The target is the SUF system FeS assembly protein from Deinococcus.

Target sequence: MLPEALARQIITDHSQHPRGRGEIAGVPHATRENPGCGDQVTVWARVEGGRLLEVRFTGRGCAISQASASLMTQALAGKGLEEARALAARYRAMVMGEAPPDPALGDLVALGGVSRLHARRKCALLAWQALEAALAGPHE

Starting minibinder: DGMELIFIELEGFARTVREFRRAKRRRASRRVLRRLARRLLFDIRAIAENLIRFGQPQLAREASQYMWRQLFGALRSQ

In silico complex, binder last:
């Protein structure tokens, strides 16, 4: 398990200096909201040749939702779609307390403590749900 | 164990209080003010529930009292 102080530093850095913030013209995108707290995230996904070449996001939210979105853009860039979906599933299992942090998650393990913050689990999943919706198709 | 993440939540609450006060001073729309107030209410509940889950009910009461005072102060500002 990642030391708590390092996990906090990673979350703070990504929430205050997000990677992958912005839009991508001409690609699938989707918005998801958490109506309880008012978090909102929109995710753009550029897919070419079965690979997720670039992910970007915009929106507003708590530090956990923003750091999760930022880390997601780094973790998934360049991955094949099946690999990206597998990583998303491992991340969700960690956040839901269904599996321990997995080294395959890289810096995403910083959010492992969210499994004990039940009210924040939705915050940690929001960007990933928006990505899933964006990948489901442009006809949504 | 997740306690450091609760500090992140408390820092976020404080930042949102400052944002709410700033928005009131700028005469932001009612929609913006309601969104910020909803976030503050959610944070109070979430932080208190998380502290209780960590076996810290006294700290949950103290943090809740602090956060409610900040919210009421912000609502009364201007």

Every structure and binding outcome here is a computed prediction of interface quality, with no experiment behind it.

Phe54 to Asn, predicted binding outlook: likely neutral. In the binder's second helix, Phe54 rests against the target's Arg116 and Leu117. Asn trades those contacts for a hydrogen bond to the Arg116 backbone, while binder Arg53 loses its hydrogen bond to target His118. The new bond may roughly offset the losses. The starting design remains the baseline, which changes only when a candidate outperforms it.

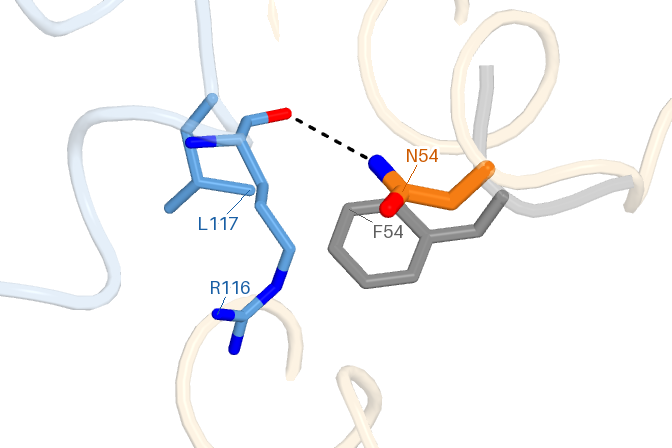
Binder Phe54 to Asn beside target Arg116 and Leu117, with the old side chain in gray, the new one in orange and target residues in blue. These views use one predicted model apiece and draw its polar contacts as dashes; the text follows the consensus of the predictions, so the two can differ.

Phe42 to Met in the binder: likely a far poorer binder than the baseline. This second-helix ring lies against the target's Gly36, Cys37 and Arg120. With Met, the complex can no longer be modelled reliably. Met is also hydrophobic, so the spot probably needs the size or flat, rigid shape of the ring.

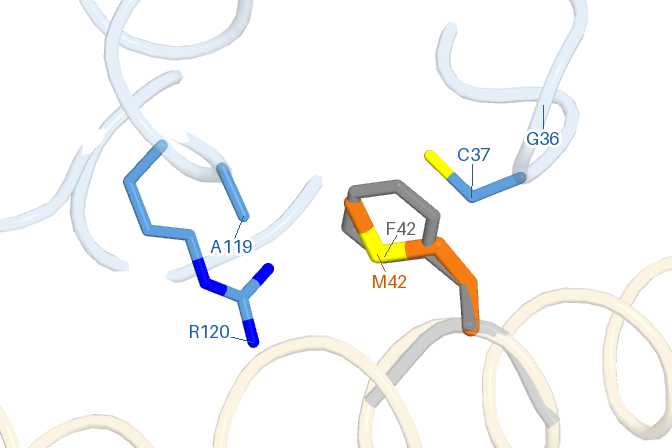
Phe42 to Met, with target Gly36, Cys37, Ala119 and Arg120.

When introduced into this binder, Phe54 to Trp is predicted to impair binding. The larger ring still meets target Arg116 but no longer reaches Leu117. Asn also gives up Leu117, but Trp has no new hydrogen bond to compensate, which may explain the difference. Phe54 stays.

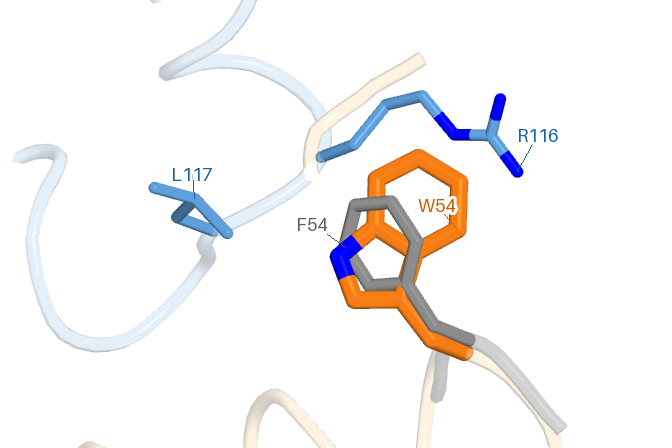
Phe54 to Trp, with target Arg116 and Leu117.

The Arg39 to Tyr variant is expected to bind the target worse. Arg39, in the binder's second helix, forms a salt bridge with target Asp39, hydrogen bonds to the Cys37 backbone and touches Gly61. Tyr lies against target Arg60 and Gly61 but makes neither polar interaction. Elsewhere, binder Glu4 now sits close to the like charge of target Glu4. The ring's contacts seem a poor exchange for a well-placed positive charge.

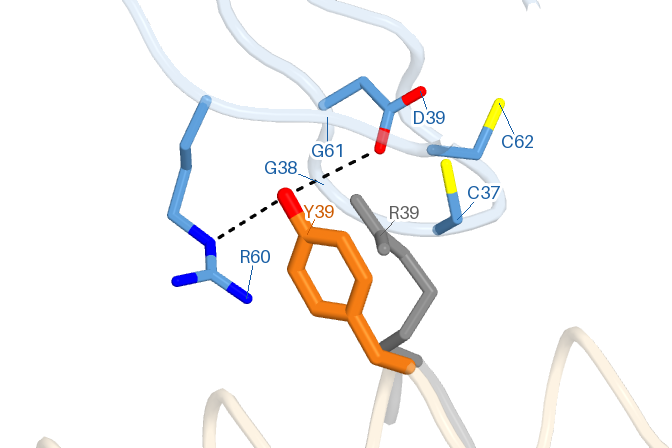
Arg39 to Tyr, with target Cys37, Asp39, Arg60 and Gly61 among the residues drawn.

Note on Phe42 to Ser: it greatly weakens predicted affinity. As with Met, no dependable binding arrangement emerges. A small polar side chain can hardly cover the surface that Phe occupies across target Gly36, Cys37 and Arg120. Together, the two substitutions suggest that this ring anchors the interface.

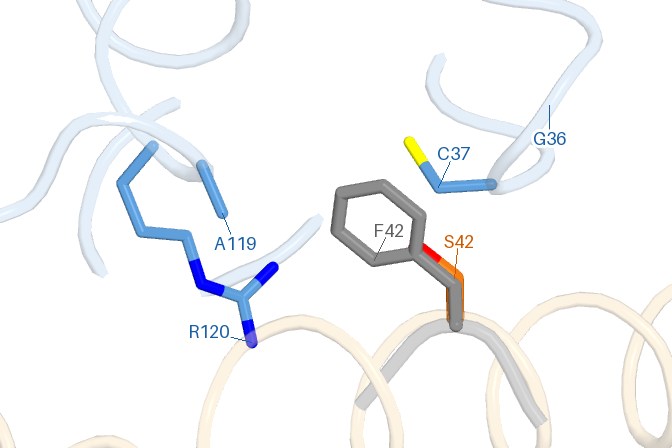
Phe42 to Ser, with target Gly36, Cys37, Ala119 and Arg120.

Model output for Leu5 to Gln: severely impaired binding. Leu5, in the binder's first helix, nestles among the target's Ile11, Gly113, Val114 and Leu117, and the Gln variant cannot be placed on the target with any certainty. An amide in this nonpolar patch would probably have to shed water without finding hydrogen-bond partners, so Leu5 is kept.

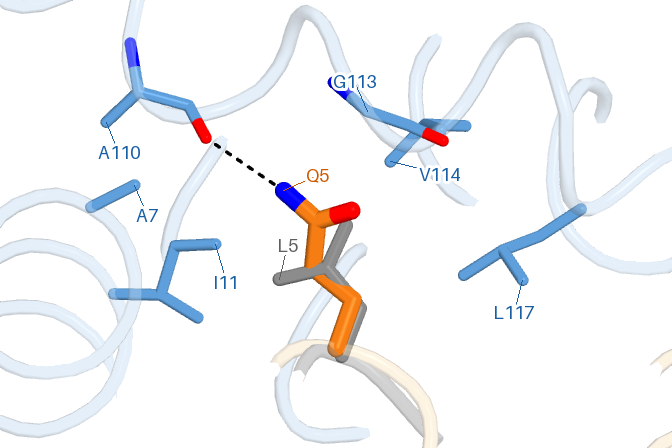
Leu5 to Gln, with target Ile11, Gly113, Val114, Leu117 and nearby alanines.

Glu4 to Phe, predicted binding outlook: likely positive. Glu4 of the binder's first helix makes a salt bridge with target Arg8, but also lies against the target's own Glu4. Phe still touches both and extends to target Ala7 and Ile11. Broader nonpolar contact, perhaps helped by removing an acid from beside another acid, appears to outweigh the salt bridge. The gain comes even though binder Gly2 loses its backbone hydrogen bond to target Glu4 and binder Phe7 leaves Arg8. This candidate becomes the baseline.

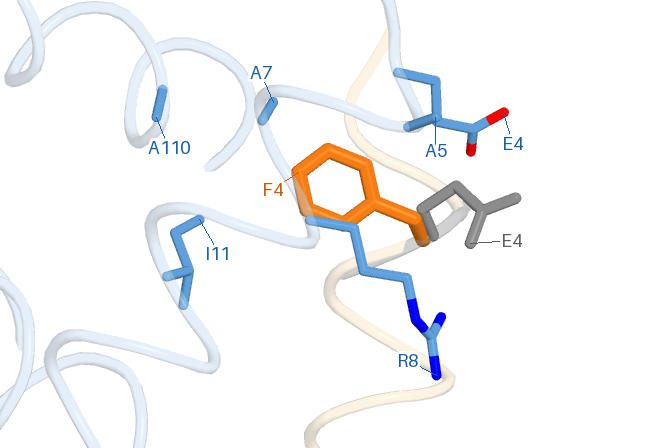
Binder Glu4 to Phe, with target Glu4, Ala7, Arg8 and Ile11 among the residues drawn.

Asn50 to Ile in the binder: likely a poorer binder than the new baseline. Both side chains touch target Leu117 from the second helix, but with Ile present, binder Ile6 loses its own contact with that leucine. The branched side chain may disturb how the two binder helices share Leu117. A hydrophobic neighbor on the target does not guarantee that a hydrophobic substitution will help.

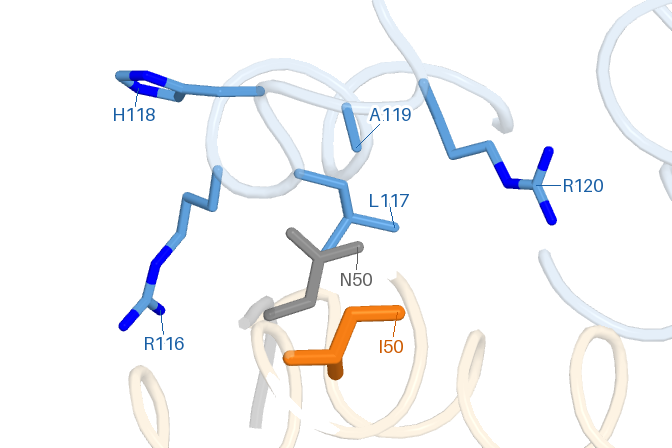
Asn50 to Ile, with the target stretch from Arg116 to Arg120.

When introduced into this binder, Asp1 to Ser has essentially no predicted effect on binding. At the binder's N-terminal tip, Asp only grazes target Arg116 in the current baseline, and Ser only grazes target Glu4. Neither seems engaged enough to matter, and Asp1 stays.

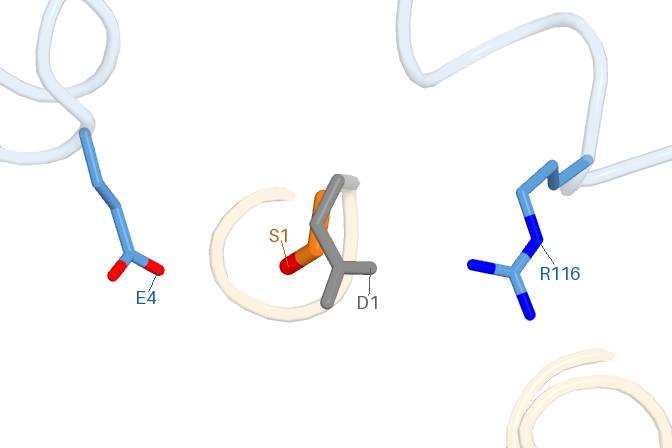
Asp1 to Ser, with target Glu4 and Arg116.

The Ile6 to Val variant is expected to bind the target about as well as the baseline. Val is one carbon smaller, yet it keeps this first-helix position in contact with target Leu117. Either branched hydrophobic residue appears sufficient, and without a gain the baseline retains Ile.

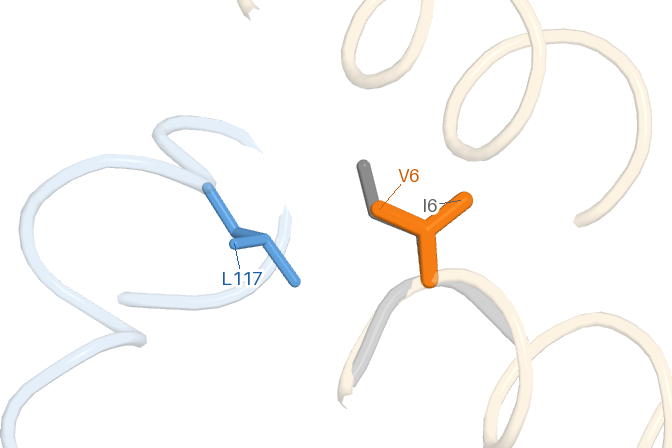
Ile6 to Val, with target Leu117.

Note on Phe54 to Ala: it weakens predicted affinity. Cutting the ring back to a methyl group leaves no lasting contact with target Arg116, Leu117 or anything else. Set beside the neutral Asn result, this suggests that the position can do without a ring if some other useful interaction takes its place.

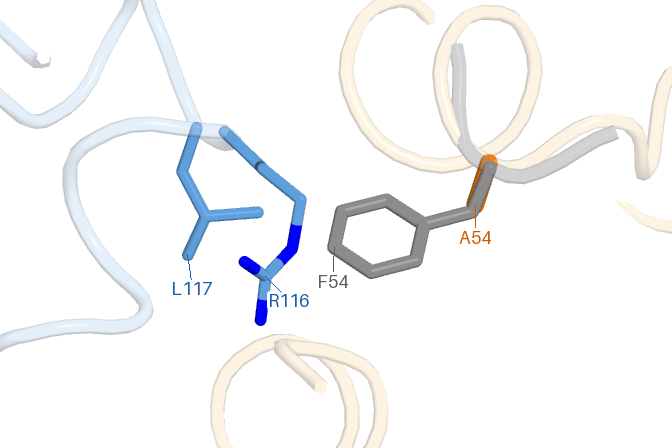
Phe54 to Ala, with target Arg116 and Leu117.

Model output for Phe54 to Pro: impaired binding. Like Ala, Pro gives up target Arg116 and Leu117 and finds no steady partner. Proline can also strain a helix because it lacks a backbone NH, although the missing contacts could be explanation enough. Phe54 is again retained.

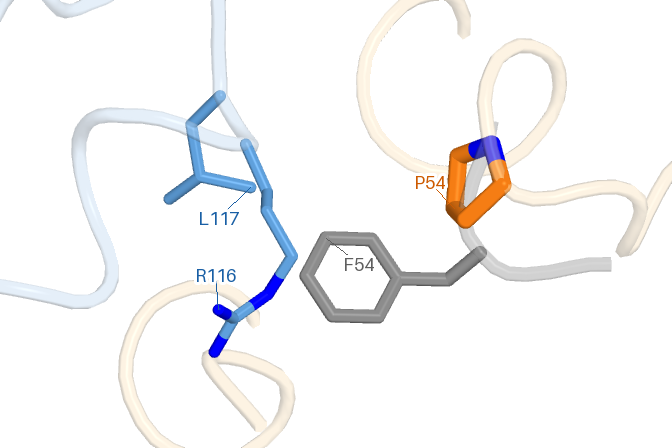
Phe54 to Pro, with target Arg116 and Leu117.

Glu9 to Met, predicted binding outlook: likely negative. Glu9 reaches from the binder's first helix to lie along target Arg120 and form a salt bridge with it. Met still touches Arg120 and adds target Cys62, Ala63 and Ile64, but it cannot pair with the charge. Here the salt bridge seems worth more than wider nonpolar contact, the reverse of the trade at binder position 4.

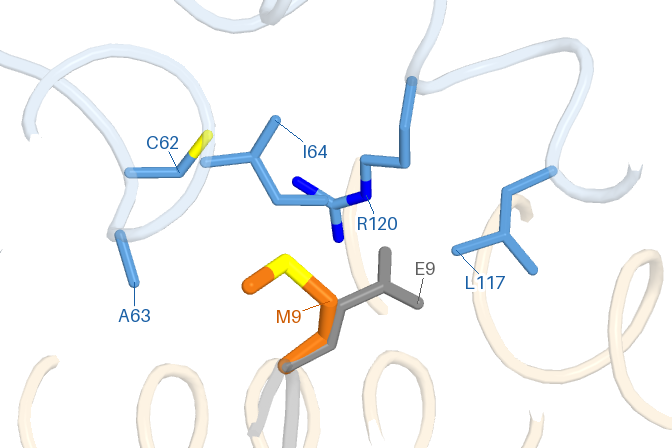
Glu9 to Met, with target Cys62, Ala63, Ile64, Leu117 and Arg120.

Glu11 to Gln in the binder: likely on par with the baseline. Neutralizing this first-helix residue removes its salt bridge with target Arg8, and Gln holds no consistent contact of its own. The pair may be exposed enough for water to compete with it, though the contacts alone do not explain why it matters so little. Glu11 is left in place.

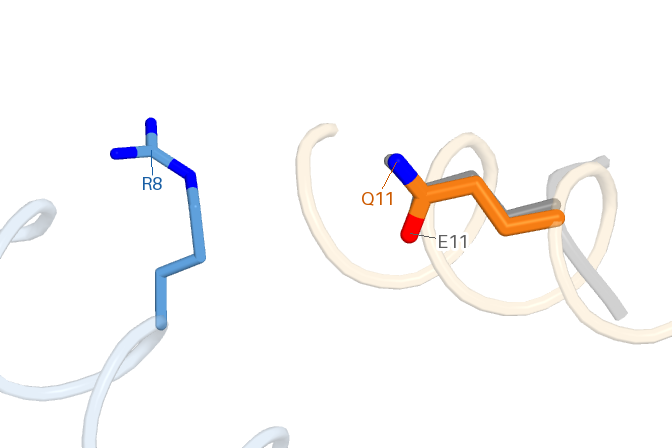
Glu11 to Gln, with target Arg8.

When introduced into this binder, Glu9 to Lys is predicted to impair binding severely. The substitution puts a positive charge where Glu paired with target Arg120, and no trustworthy model of the complex results. Repulsion is the likely cause, and it fits the trend at this position: an acid does best, neutral Met worse and a base far worse.

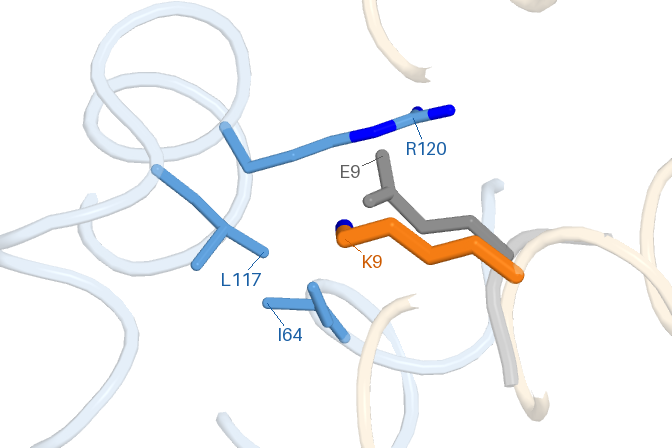
Glu9 to Lys, overlaid on the baseline's pose, with target Ile64, Leu117 and Arg120.

The Asn50 to Gln variant is expected to bind the target better. Gln keeps the amide, adds a methylene and still touches target Leu117, while binder Glu9 gains a contact with target Ile64. A longer side chain without branching near the backbone may let the helices settle more closely than Asn or Ile allows, but the contacts change too little to be sure. This candidate, carrying both Phe4 and Gln50, is now the baseline.

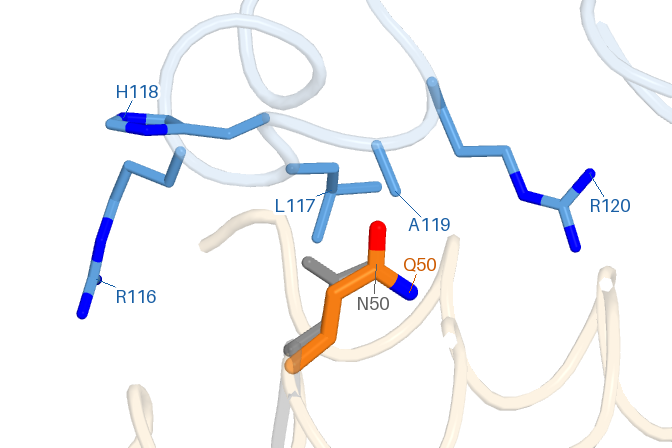
Asn50 to Gln, with the target stretch from Arg116 to Arg120.

Note on Asp43 to Ile: it sharply weakens predicted affinity. From the second helix, Asp43 forms another salt bridge with target Arg120, whereas Ile merely brushes that residue. The first helix is affected too, as binder Leu5, Ile6 and Glu9 lose their contacts with target Ile11, Leu117 and Ile64, respectively. A new backbone hydrogen bond from binder Phe4 to target Glu4 does not make up for this. Asp43 probably helps seat the whole binder, and it stays.

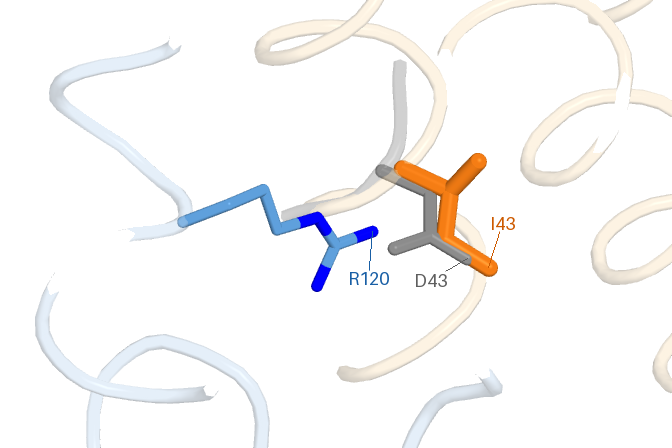
Asp43 to Ile, with target Arg120.

Model output for Asp1 to Ser, this time on the baseline with Gln50: essentially unaltered binding. Asp makes only glancing contact with target Glu4 and Arg116, and Ser does much the same while also skimming Gly113. The terminus again appears to contribute little, and the substitution is not adopted.

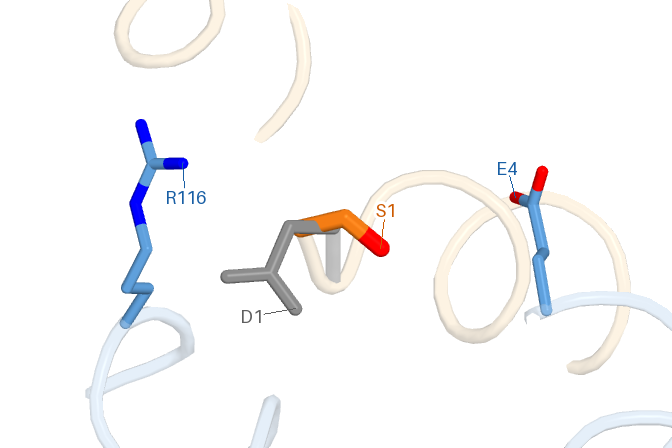
Asp1 to Ser in the Gln50 design, with target Glu4 and Arg116.

Arg15 to Asn, predicted binding outlook: likely neutral. Arg15, farther along the binder's first helix, has only a marginal contact with target Gln16, and the shorter Asn has no persistent contact at all. There was presumably little to lose, and the baseline is unchanged.

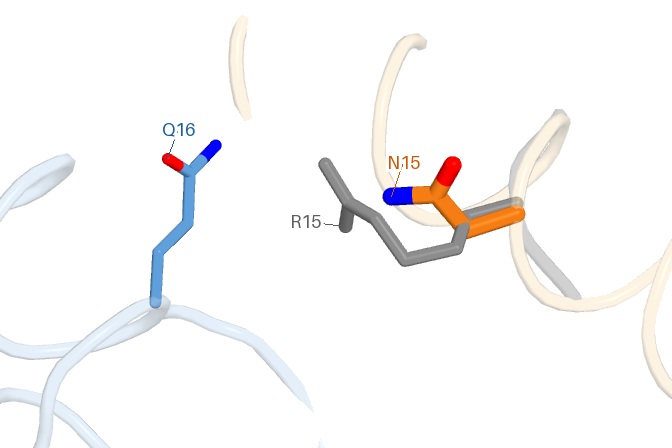
Arg15 to Asn, with target Gln16.

The best design overall carries two substitutions, Glu4 to Phe and Asn50 to Gln. It is predicted to bind far better than the starting design, and its interface is modelled with confidence.

Final minibinder: DGMFLIFIELEGFARTVREFRRAKRRRASRRVLRRLARRLLFDIRAIAEQLIRFGQPQLAREASQYMWRQLFGALRSQ

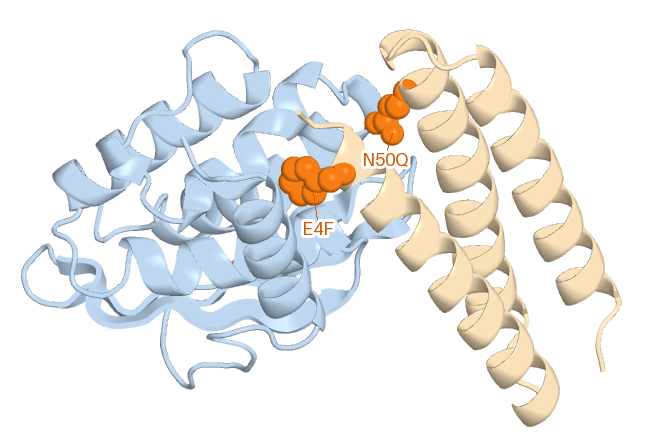
The final complex, with the target in pale blue, the binder in pale orange and the side chains that differ from the start as orange spheres.

For this target, the predictions favor a binder that combines close nonpolar contact with a few specific charge pairs. The main hydrophobic anchors appear to be Leu at binder position 5, among target Ile11, Gly113, Val114 and Leu117, and Phe at 42, against target Gly36, Cys37, Ala119 and Arg120. Phe at 4 extends the coverage over target Ala7 and Ile11. Around target Leu117, the favored binder residues are Ile or Val at 6, Gln at 50 and Phe at 54, where Asn does comparably while hydrogen bonding to the target backbone. Target Arg120 calls for acids at binder positions 9 and 43, and target Asp39 is well served by Arg at binder position 39.

The changes predicted to cost most are a polar residue at binder position 5, Met or Ser in place of the ring at 42, a positive charge at 9 and a hydrophobic replacement for the acid at 43. Met at 9, Tyr at 39, Ile at 50, and Trp, Ala or Pro at 54 are also best avoided. Binder positions 1, 11 and 15 tolerate the polar substitutions tried, with little expected effect on binding.